Mutating a nanobody against the Terapinvirus head-to-tail connector complex protein

Target sequence, possibly a single domain of the protein: MSSGAVYQALTNDPTLQTLCGGTDNFVFPDYAMESAPRDGVFLILRWGAQDVTRAIRRGPVDLTVWAHQPKEDSTDYTLINRVLNRARDVLEAIPDTPGPDSVRVNDVAFQGNGGNLYDPGFQTITKNSVYRVLLA

Starting nanobody: QVQLQESGGGLVQPGGSLRLSCAASGFTFSDNNMYWVRQAPEKGLEWVSTINSDGGSTYYKDSVKGRFTVSRDNAKNTLYLQMNSLKPEDAAQYYCATRNFSSYGPTLYRGQGTQVTVSS

Predicted complex (target, then binder):
């Protein structure tokens, strides 16, 4: 399960827009990853499975935010770390009000960062942040 | 429902200028970032420019920086693109666009477009 408010908050943040190459076209769901422009850092959002035993669209769900930077043979994750740090501030500040798809974000709890990785399929250096998101 | 109608296209000589307009309705214009995108014959859709919802930030494709200026009038629900120093490679159908956000992520909505032709 996922939330329009999360996509909206990240996409519309001016600091992230600047860090991600001066555009707002940098936030994508994981199934649209191949559509990401390669002239800057981009974010891929992966949502975890929701508890289907309740047959509702609400409750806790994991969110993994992947920052990808088109770079080869690099160990410099400074920009990725700045992007992930700003994304955390943005996500933790989402107001508890109905989003553009009427889904509320009641809470966002940061769970930790993954390690520094290289994605040979996309030829990017990448790193993730994991959140527990309470949707209502 | 979202409606976007572009106007102001036409035929212009290289080096000339055009001003495109886009009338928007069916959504809260002042809450939404707006975009200009374009499509030349047998080519894909190309992003041109973005303006944030309050008009405070503007962004441009490198090839149009310094020649194109995006602006908006939130009181009139209207988006503009001033195109100066036009080149043959700028010829395309120009579309006004906005993003909607849902559980499926961002979705681009665009109008029918207005044709810009640059010829000597």
């Amino acid at each position: 399960m996922s939330s329009g408010a999360v996509y909206q908050a990240l996409t519309n943040d001016p600091t992230l827009q600047t860090l991600c190459g001066g555009t707002d076209n940098f936030v994508f769901p994981d199934y649209a990853m191949e559509s990401a422009p390669r002239d800057g850092v981009f974010l891929i959002l992966r949502w975890g499975a929701q508890d289907v035993t309740r047959a509702i669209r609400r409750g806790p769900v994991d969110l993994t935010v992947w920052a990808h930077q088109p770079k080869e043979d690099s160990t410099d994750y400074t920009l990725i770390n700045r992007v992930l740090n700003r994304a955390r501030d943005v996500l933790e500040a989402i107001p508890d009000t109905p989003g553009p798809d009427s889904v509320r974000v009641n809470d966002v709890a940061f769970q930790g960062n993954g390690g520094n990785l290289y994605d040979p399929g996309f030829q990017t250096i990448t790193k993730n942040s994991v959140y527990r998101v309470l949707l209502a | 429902q979202v409606q976007l109608q572009e106007s102001g296209g036409g035929l212009v000589q290289p080096g000339g200028s055009l001003r495109l307009s886009c009338a928007a309705s069916g959504f809260t214009f002042s809450d939404n970032n707006m975009y200009w995108v374009r499509q030349a014959p047998e080519k894909g859709l190309e992003w041109v420019s973005t303006i944030n919802s309050d008009g405070g930030s503007t962004y441009y494709k490198d090839s149009v920086k310094g020649r194109f200026t995006v602006s908006r009038d939130n009181a009139k629900n209207t988006l503009y693109l001033q195109m100066n120093s036009l080149k043959p490679e700028d010829a395309a159908q120009y579309y006004c666009a906005t993003r909607n956000f849902s559980s499926y992520g961002p979705t681009l909505y665009r109008g029918q477009g207005t044709q810009v032709t640059v010829s000597s």

The target site combines helical residues (Gly4, Tyr7, Gln8, Thr11, Asn12, Gln17), strand residues Val27 and Pro29, and loops carrying Ser2, Ser3, Gly21 through Asn25, Tyr31, Pro100 and Asp101. Numbering is sequential along each chain, not by an antibody scheme. All structures and outcomes here are predicted, and none is measured.

At the start, the binder's CDR1 residues Asn33 and Tyr35 hydrogen-bond to target Asn12 and Asp24 respectively, and CDR2 Tyr59 to target Gln17. In CDR3, Arg99 pairs with target Asp24, Phe101 and Pro106 lie against target Tyr7, and Ser103 and Tyr104 make backbone hydrogen bonds. Each new design is built on and compared with the best so far, called the working design.

The first design puts Ser102Leu, Ser103Arg and Tyr104Gly into CDR3, and it underperforms the start in silico. Binder Ser102 only grazes the target, but the Ser103 backbone bonds to target Ser2 and Asp101, and the Tyr104 backbone to target Tyr31. Added bulk beside a flexible glycine may unsettle that stretch. The variant has no reliable pose, so its contacts are unknown.

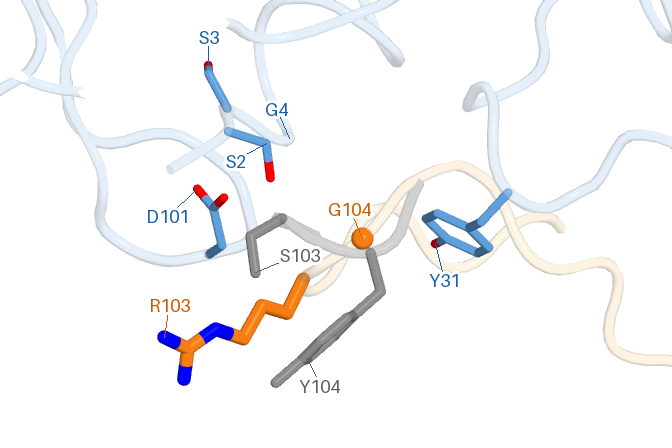
Ser103Arg and Tyr104Gly, with old side chains in gray, new ones in orange, and target residues including Ser2, Tyr31 and Asp101 in blue. In every panel, a dashed line is a polar contact in that particular model; only those that persist from model to model count as bonds in the text.

Tyr35Lys in CDR1, combined with Ser102Arg and Ser103Tyr in CDR3, also underperforms. Binder Tyr35 both rests against and bonds to target Asp24, while little Ser103 fits against target Ser2. Lysine could in principle pair with the aspartate, but no dependable complex emerges, and the three mutations cannot be judged separately.

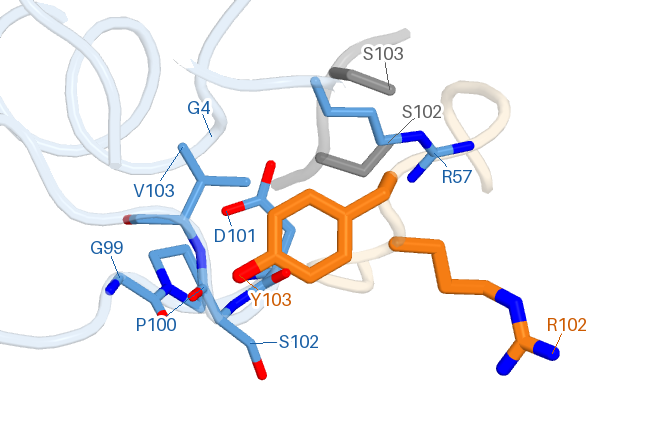
Ser103Tyr and Ser102Arg overlaid on the earlier pose, near target Gly4, Pro100 and Asp101.

Phe101Tyr, alone in CDR3, underperforms in silico. The binder's phenyl ring nestles among target Gly4, Tyr7, Gln8, Thr11 and Pro100, whereas the tyrosine version cannot be placed with confidence. The only difference is a hydroxyl, which probably lacks either room or a hydrogen-bond partner there.

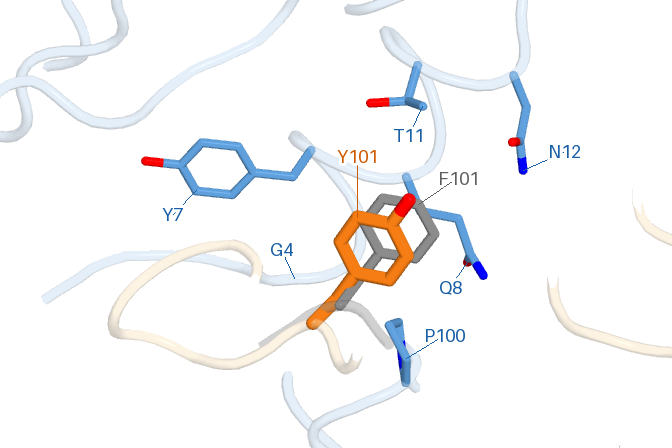
Phe101Tyr among target Gly4, Tyr7, Gln8, Thr11, Asn12 and Pro100.

With Asn33Ser and Tyr35His in CDR1 and Tyr59Ser in CDR2, the next design outperforms the start in silico. Binder His35 keeps the hydrogen bond to target Asp24 using a smaller ring. Ser33 gives up the bond to target Asn12, and Ser59 loses the one to target Gln17, merely brushing Gly22. The contacts therefore do not explain the gain. All three mutations carry forward as the working design.

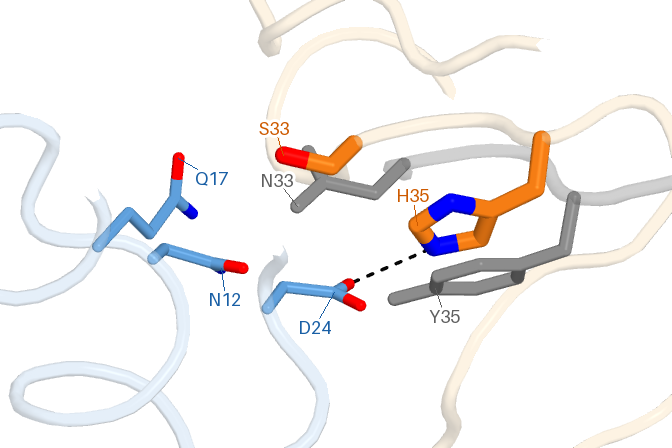
Asn33Ser and Tyr35His with target Asn12, Gln17 and Asp24.

The CDR3 mutation Pro106Gly underperforms this working design by a wide margin. Proline lays its ring against target Tyr7 and restricts the binder's backbone. Glycine has neither the ring nor the stiffness, and either loss could explain why the binding pose becomes uncertain.

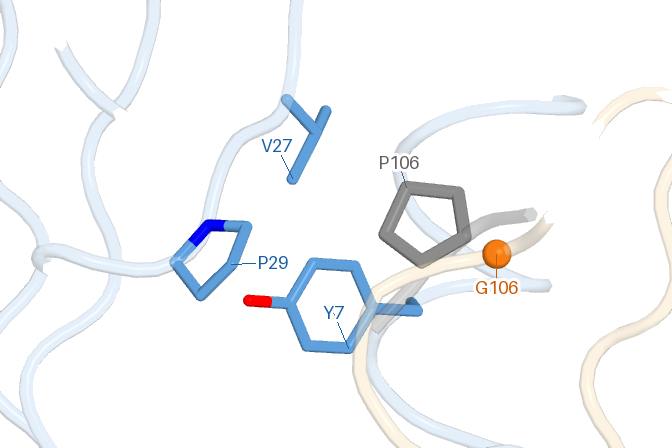
Pro106Gly beside target Tyr7, Val27 and Pro29.

Combining Asp31Ser in CDR1 with Phe101Leu and Ser103Asn in CDR3 gives a design that heavily underperforms. Binder Asp31 only skims target Gln8 and Asn12, whereas Phe101 covers the target helix from Gly4 to Thr11 and Ser103 bonds to target Ser2 and Asp101. No trustworthy pose remains. Leucine may fill the flat ring's space poorly, though it is not tested alone.

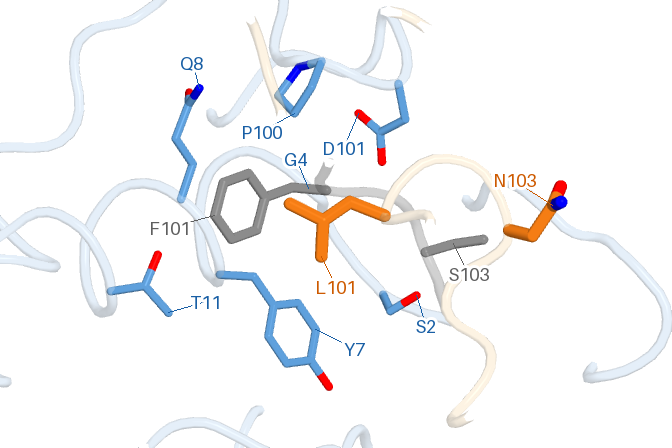
Phe101Leu and Ser103Asn with target Ser2, Tyr7, Gln8, Thr11 and Asp101.

Arg99His, at the base of CDR3, greatly underperforms in silico. Arginine lies along target Asp24 and Asn25 and forms a salt bridge with the aspartate, while the histidine variant finds no settled placement. Histidine is shorter and mostly neutral, so it likely lacks the reach and charge that suit this acidic loop.

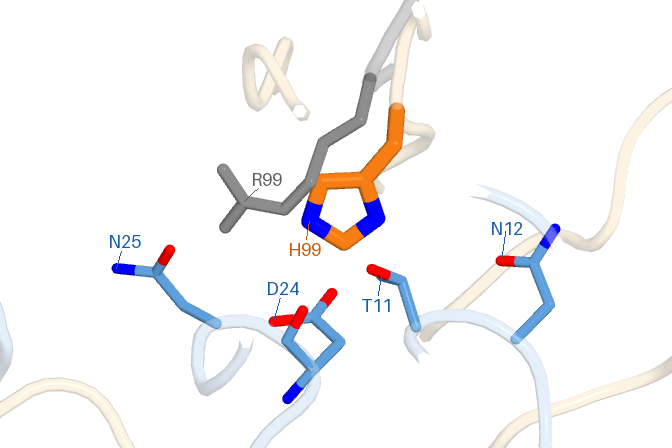
Arg99His with target Thr11, Asn12, Asp24 and Asn25.

Asp31Tyr, Ser59Arg and Tyr104Leu, one in each CDR, together outperform the working design by a wide margin in silico. Binder Tyr31 makes a backbone hydrogen bond to target Asn12, which Asp31 hardly reached. The long Arg59 lies across target Gly22 and Thr23, and Leu104 preserves the backbone bond to the target's own Tyr31. Unchanged binder residues gain contacts too: Asn32 bonds to target Asn12, Phe101 extends its packing to that same residue, and Ser33 settles against target Asp24. This suggests a closer fit overall, with no single mutation provably responsible. All three are kept.

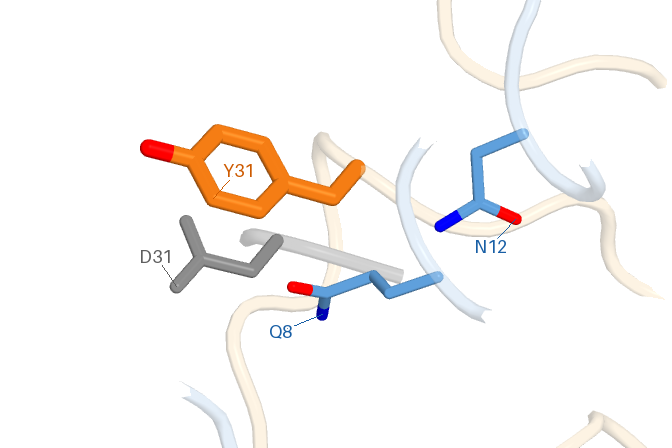
Asp31Tyr next to target Gln8 and Asn12.

Arg99Lys in CDR3 outperforms the updated working design in silico. Lysine still lies against target Asp24 and hydrogen-bonds to Asn25, although the salt bridge is no longer seen. Meanwhile binder Arg59 gains a bond to the backbone of target Gly21. Unlike histidine, lysine stays long and positive, and its slimmer tip may let the target loop sit more comfortably. Lys99 joins the working design.

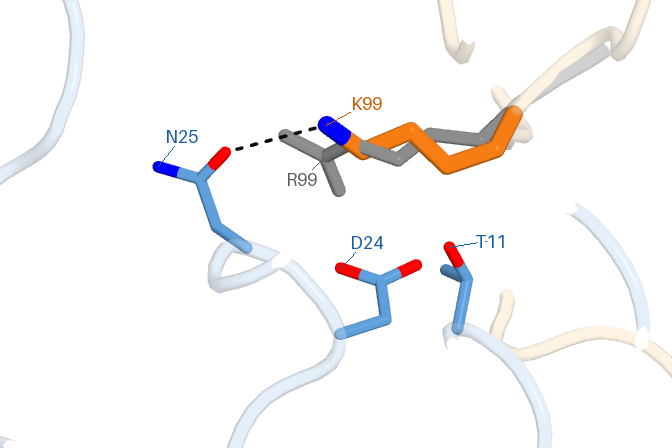
Arg99Lys with target Thr11, Asp24 and Asn25.

A design carrying Asn100Leu, Leu104Gly and Gly105Glu in CDR3 underperforms severely. Binder Asn100 has no lasting target contact, Leu104 bonds through its backbone to target Tyr31, and Gly105 lightly touches target Tyr7 and Pro29. The variant's pose is unresolved. Moving the glycine changes where the loop can bend, which may disturb its shape.

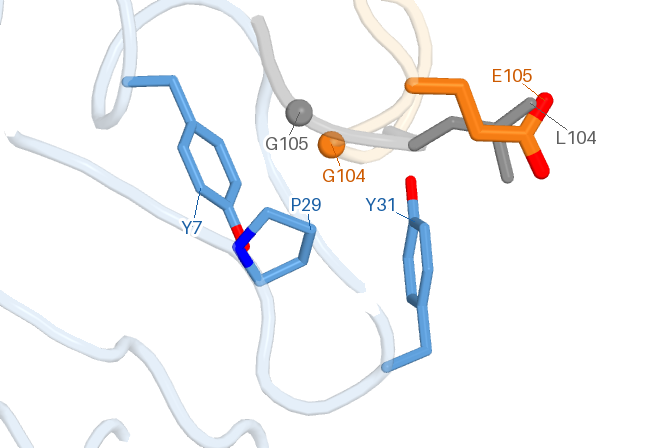
Leu104Gly and Gly105Glu near target Tyr7, Pro29 and Tyr31.

With Phe101His as its only mutation, the nanobody underperforms by a large margin. Binder Phe101 now contacts target Gly4, Tyr7, Gln8, Thr11, Asn12 and Pro100, and histidine yields no convincing complex. As with tyrosine, an aromatic ring is apparently not enough when it brings polar atoms into this patch.

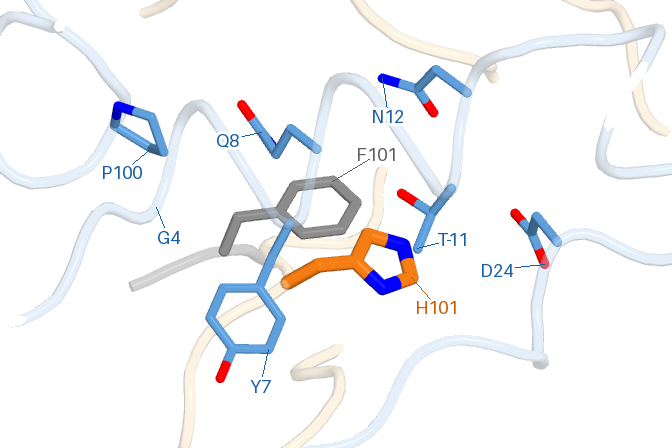
Phe101His among target Gly4, Tyr7, Gln8, Thr11, Asn12 and Pro100.

Asn32Leu in CDR1 plus Phe101Tyr and Ser102Tyr in CDR3 strongly underperforms in silico. Leucine cannot reproduce a side-chain hydrogen bond to target Asn12, and position 102 gains a large ring where serine just skirts target Ser3, Gly4, Tyr7 and Asp101. Phe101Tyr has already underperformed alone, so it plausibly contributes, but there is no reliable pose to inspect.

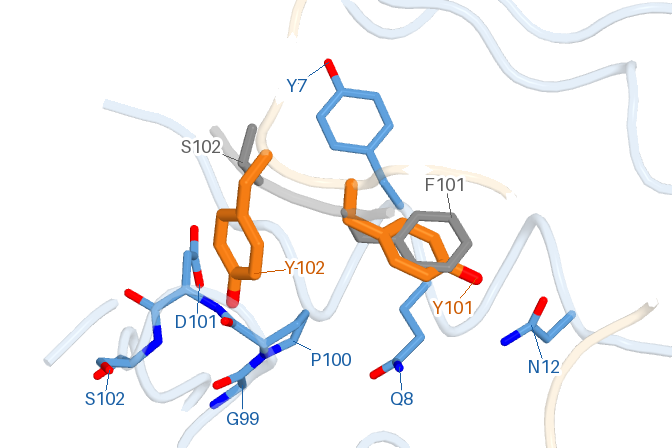
Phe101Tyr and Ser102Tyr overlaid on the earlier pose, with target Tyr7, Gln8, Asn12, Pro100 and Asp101.

Pro106Trp in CDR3 underperforms the working design by far. Tryptophan offers much more surface than the proline resting on target Tyr7, yet the binder loses its defined placement. Taken with the glycine result, this points to proline's compact shape or backbone constraint as the useful feature.

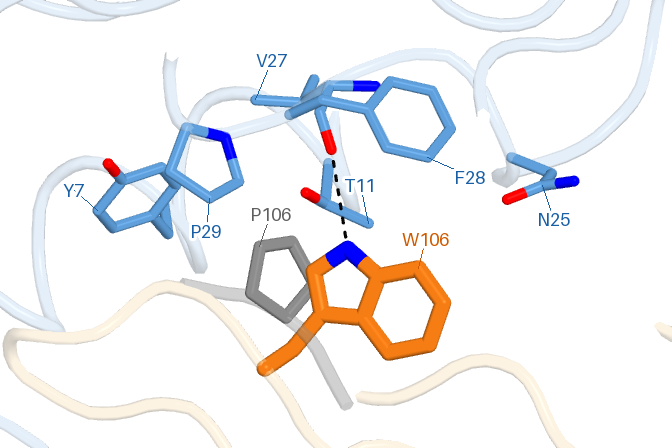
Pro106Trp with target Tyr7, Asn25, Val27, Phe28 and Pro29.

When Ser33Arg in CDR1 accompanies Ser102Ile and Leu104Tyr in CDR3, the design underperforms sharply. Binder Ser33 sits against target Asp24, so arginine brings a complementary charge but perhaps too much bulk. Isoleucine enlarges a marginal contact at 102, and tyrosine at 104 supported the backbone bond to target Tyr31 in earlier designs. With the new pose uncertain, the cause stays open.

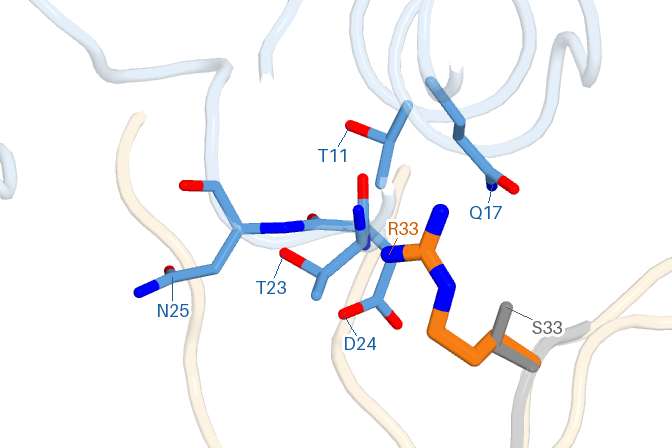
Ser33Arg overlaid on the earlier pose, near target Gln17, Thr23, Asp24 and Asn25.

The next design pairs the CDR1 reversion Tyr31Asp with Phe101Tyr and Pro106Ser in CDR3, and it greatly underperforms in silico. It alters the binder residue whose backbone bonds to target Asn12, along with both rings that press on target Tyr7. Any of these could account for the lack of a credible pose.

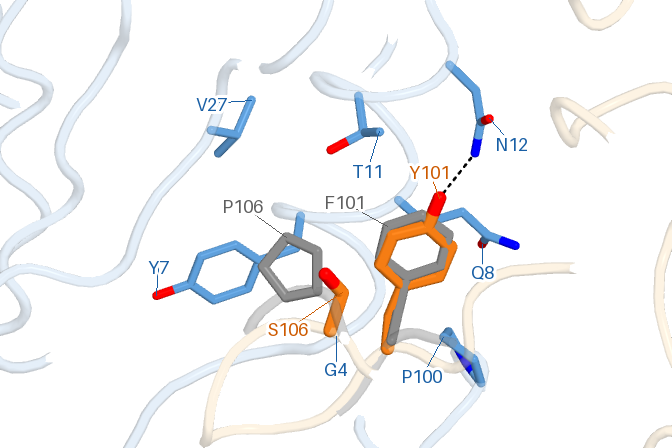
Phe101Tyr and Pro106Ser with target Tyr7, Gln8, Thr11, Val27 and Pro100.

On its own, Pro106Phe in CDR3 underperforms heavily. Proline's contact with target Tyr7 gives way to an ill-defined complex. Phenylalanine is nonpolar and could in theory stack on a tyrosine, so hydrophobicity alone seems unable to replace proline's geometry.

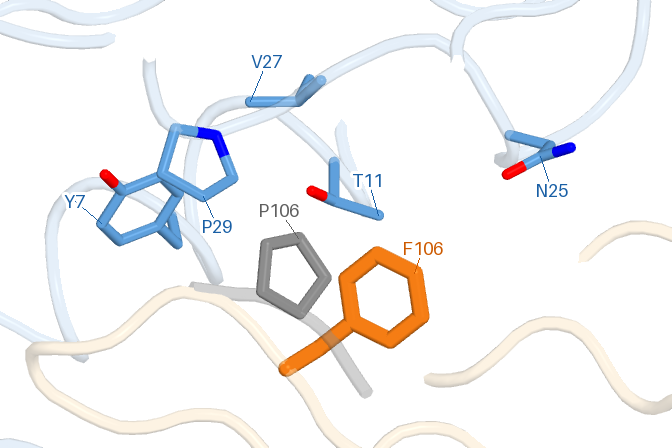
Pro106Phe beside target Tyr7, Thr11, Asn25, Val27 and Pro29.

Gly105Lys, another single CDR3 mutation, underperforms by a wide margin in silico. Glycine makes only glancing contact with target Tyr7 and Pro29, yet the lysine variant cannot be positioned reliably. There may be no room for a long charged side chain, or the loop may need backbone angles that glycine adopts most easily.

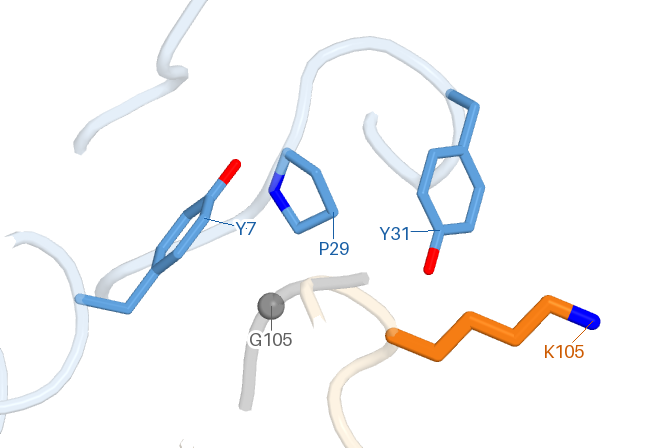
Gly105Lys overlaid on the earlier pose, near target Tyr7, Pro29 and Tyr31.

The best design overall carries Asp31Tyr, Asn33Ser, Tyr35His, Tyr59Arg (by way of serine), Arg99Lys and Tyr104Leu. It far outperforms the start in silico, and its interface is predicted with confidence.

Final nanobody: QVQLQESGGGLVQPGGSLRLSCAASGFTFSYNSMHWVRQAPEKGLEWVSTINSDGGSTRYKDSVKGRFTVSRDNAKNTLYLQMNSLKPEDAAQYYCATKNFSSLGPTLYRGQGTQVTVSS

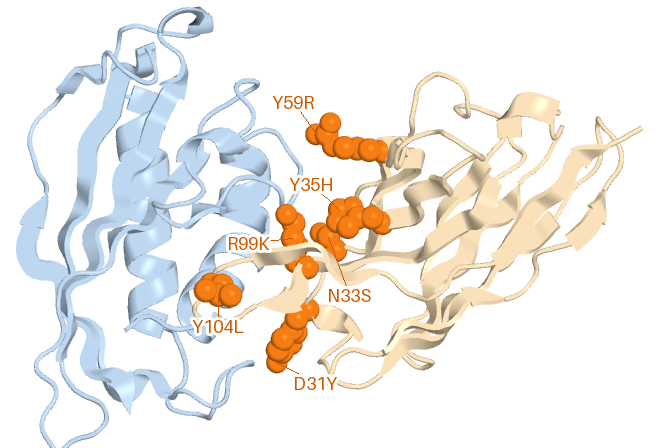
The whole final complex, with the target in pale blue, the binder in pale orange, and side chains that differ from the start as orange spheres.

For this target, the predictions favor a nonpolar CDR3 core around target Tyr7. Binder position 101 wants phenylalanine against the helix, and position 106 wants proline. Between them, Ser103 and Leu104 use their backbones to hold target Ser2, Asp101 and Tyr31, and position 105 is best left as glycine.

Around that core, the predictions favor polar partners for target Asn12 and the loop from Gly21 to Asn25. Binder position 99 suits a long positive side chain, with lysine ahead of arginine. Small Ser33 and hydrogen-bonding His35 meet target Asp24, long Arg59 reaches target Gly21 through Thr23, and binder Tyr31 and Asn32 engage target Asn12. The mutations at 31, 33, 35, 59 and 104 are supported only as parts of groups.

The changes to avoid, for predicted binding, are polar rings at binder position 101, histidine at 99, lysine at 105, and glycine or large aromatics at 106. Larger residues at 102 or 103 and glycine at 104 also deserve caution, although they appear only alongside other mutations.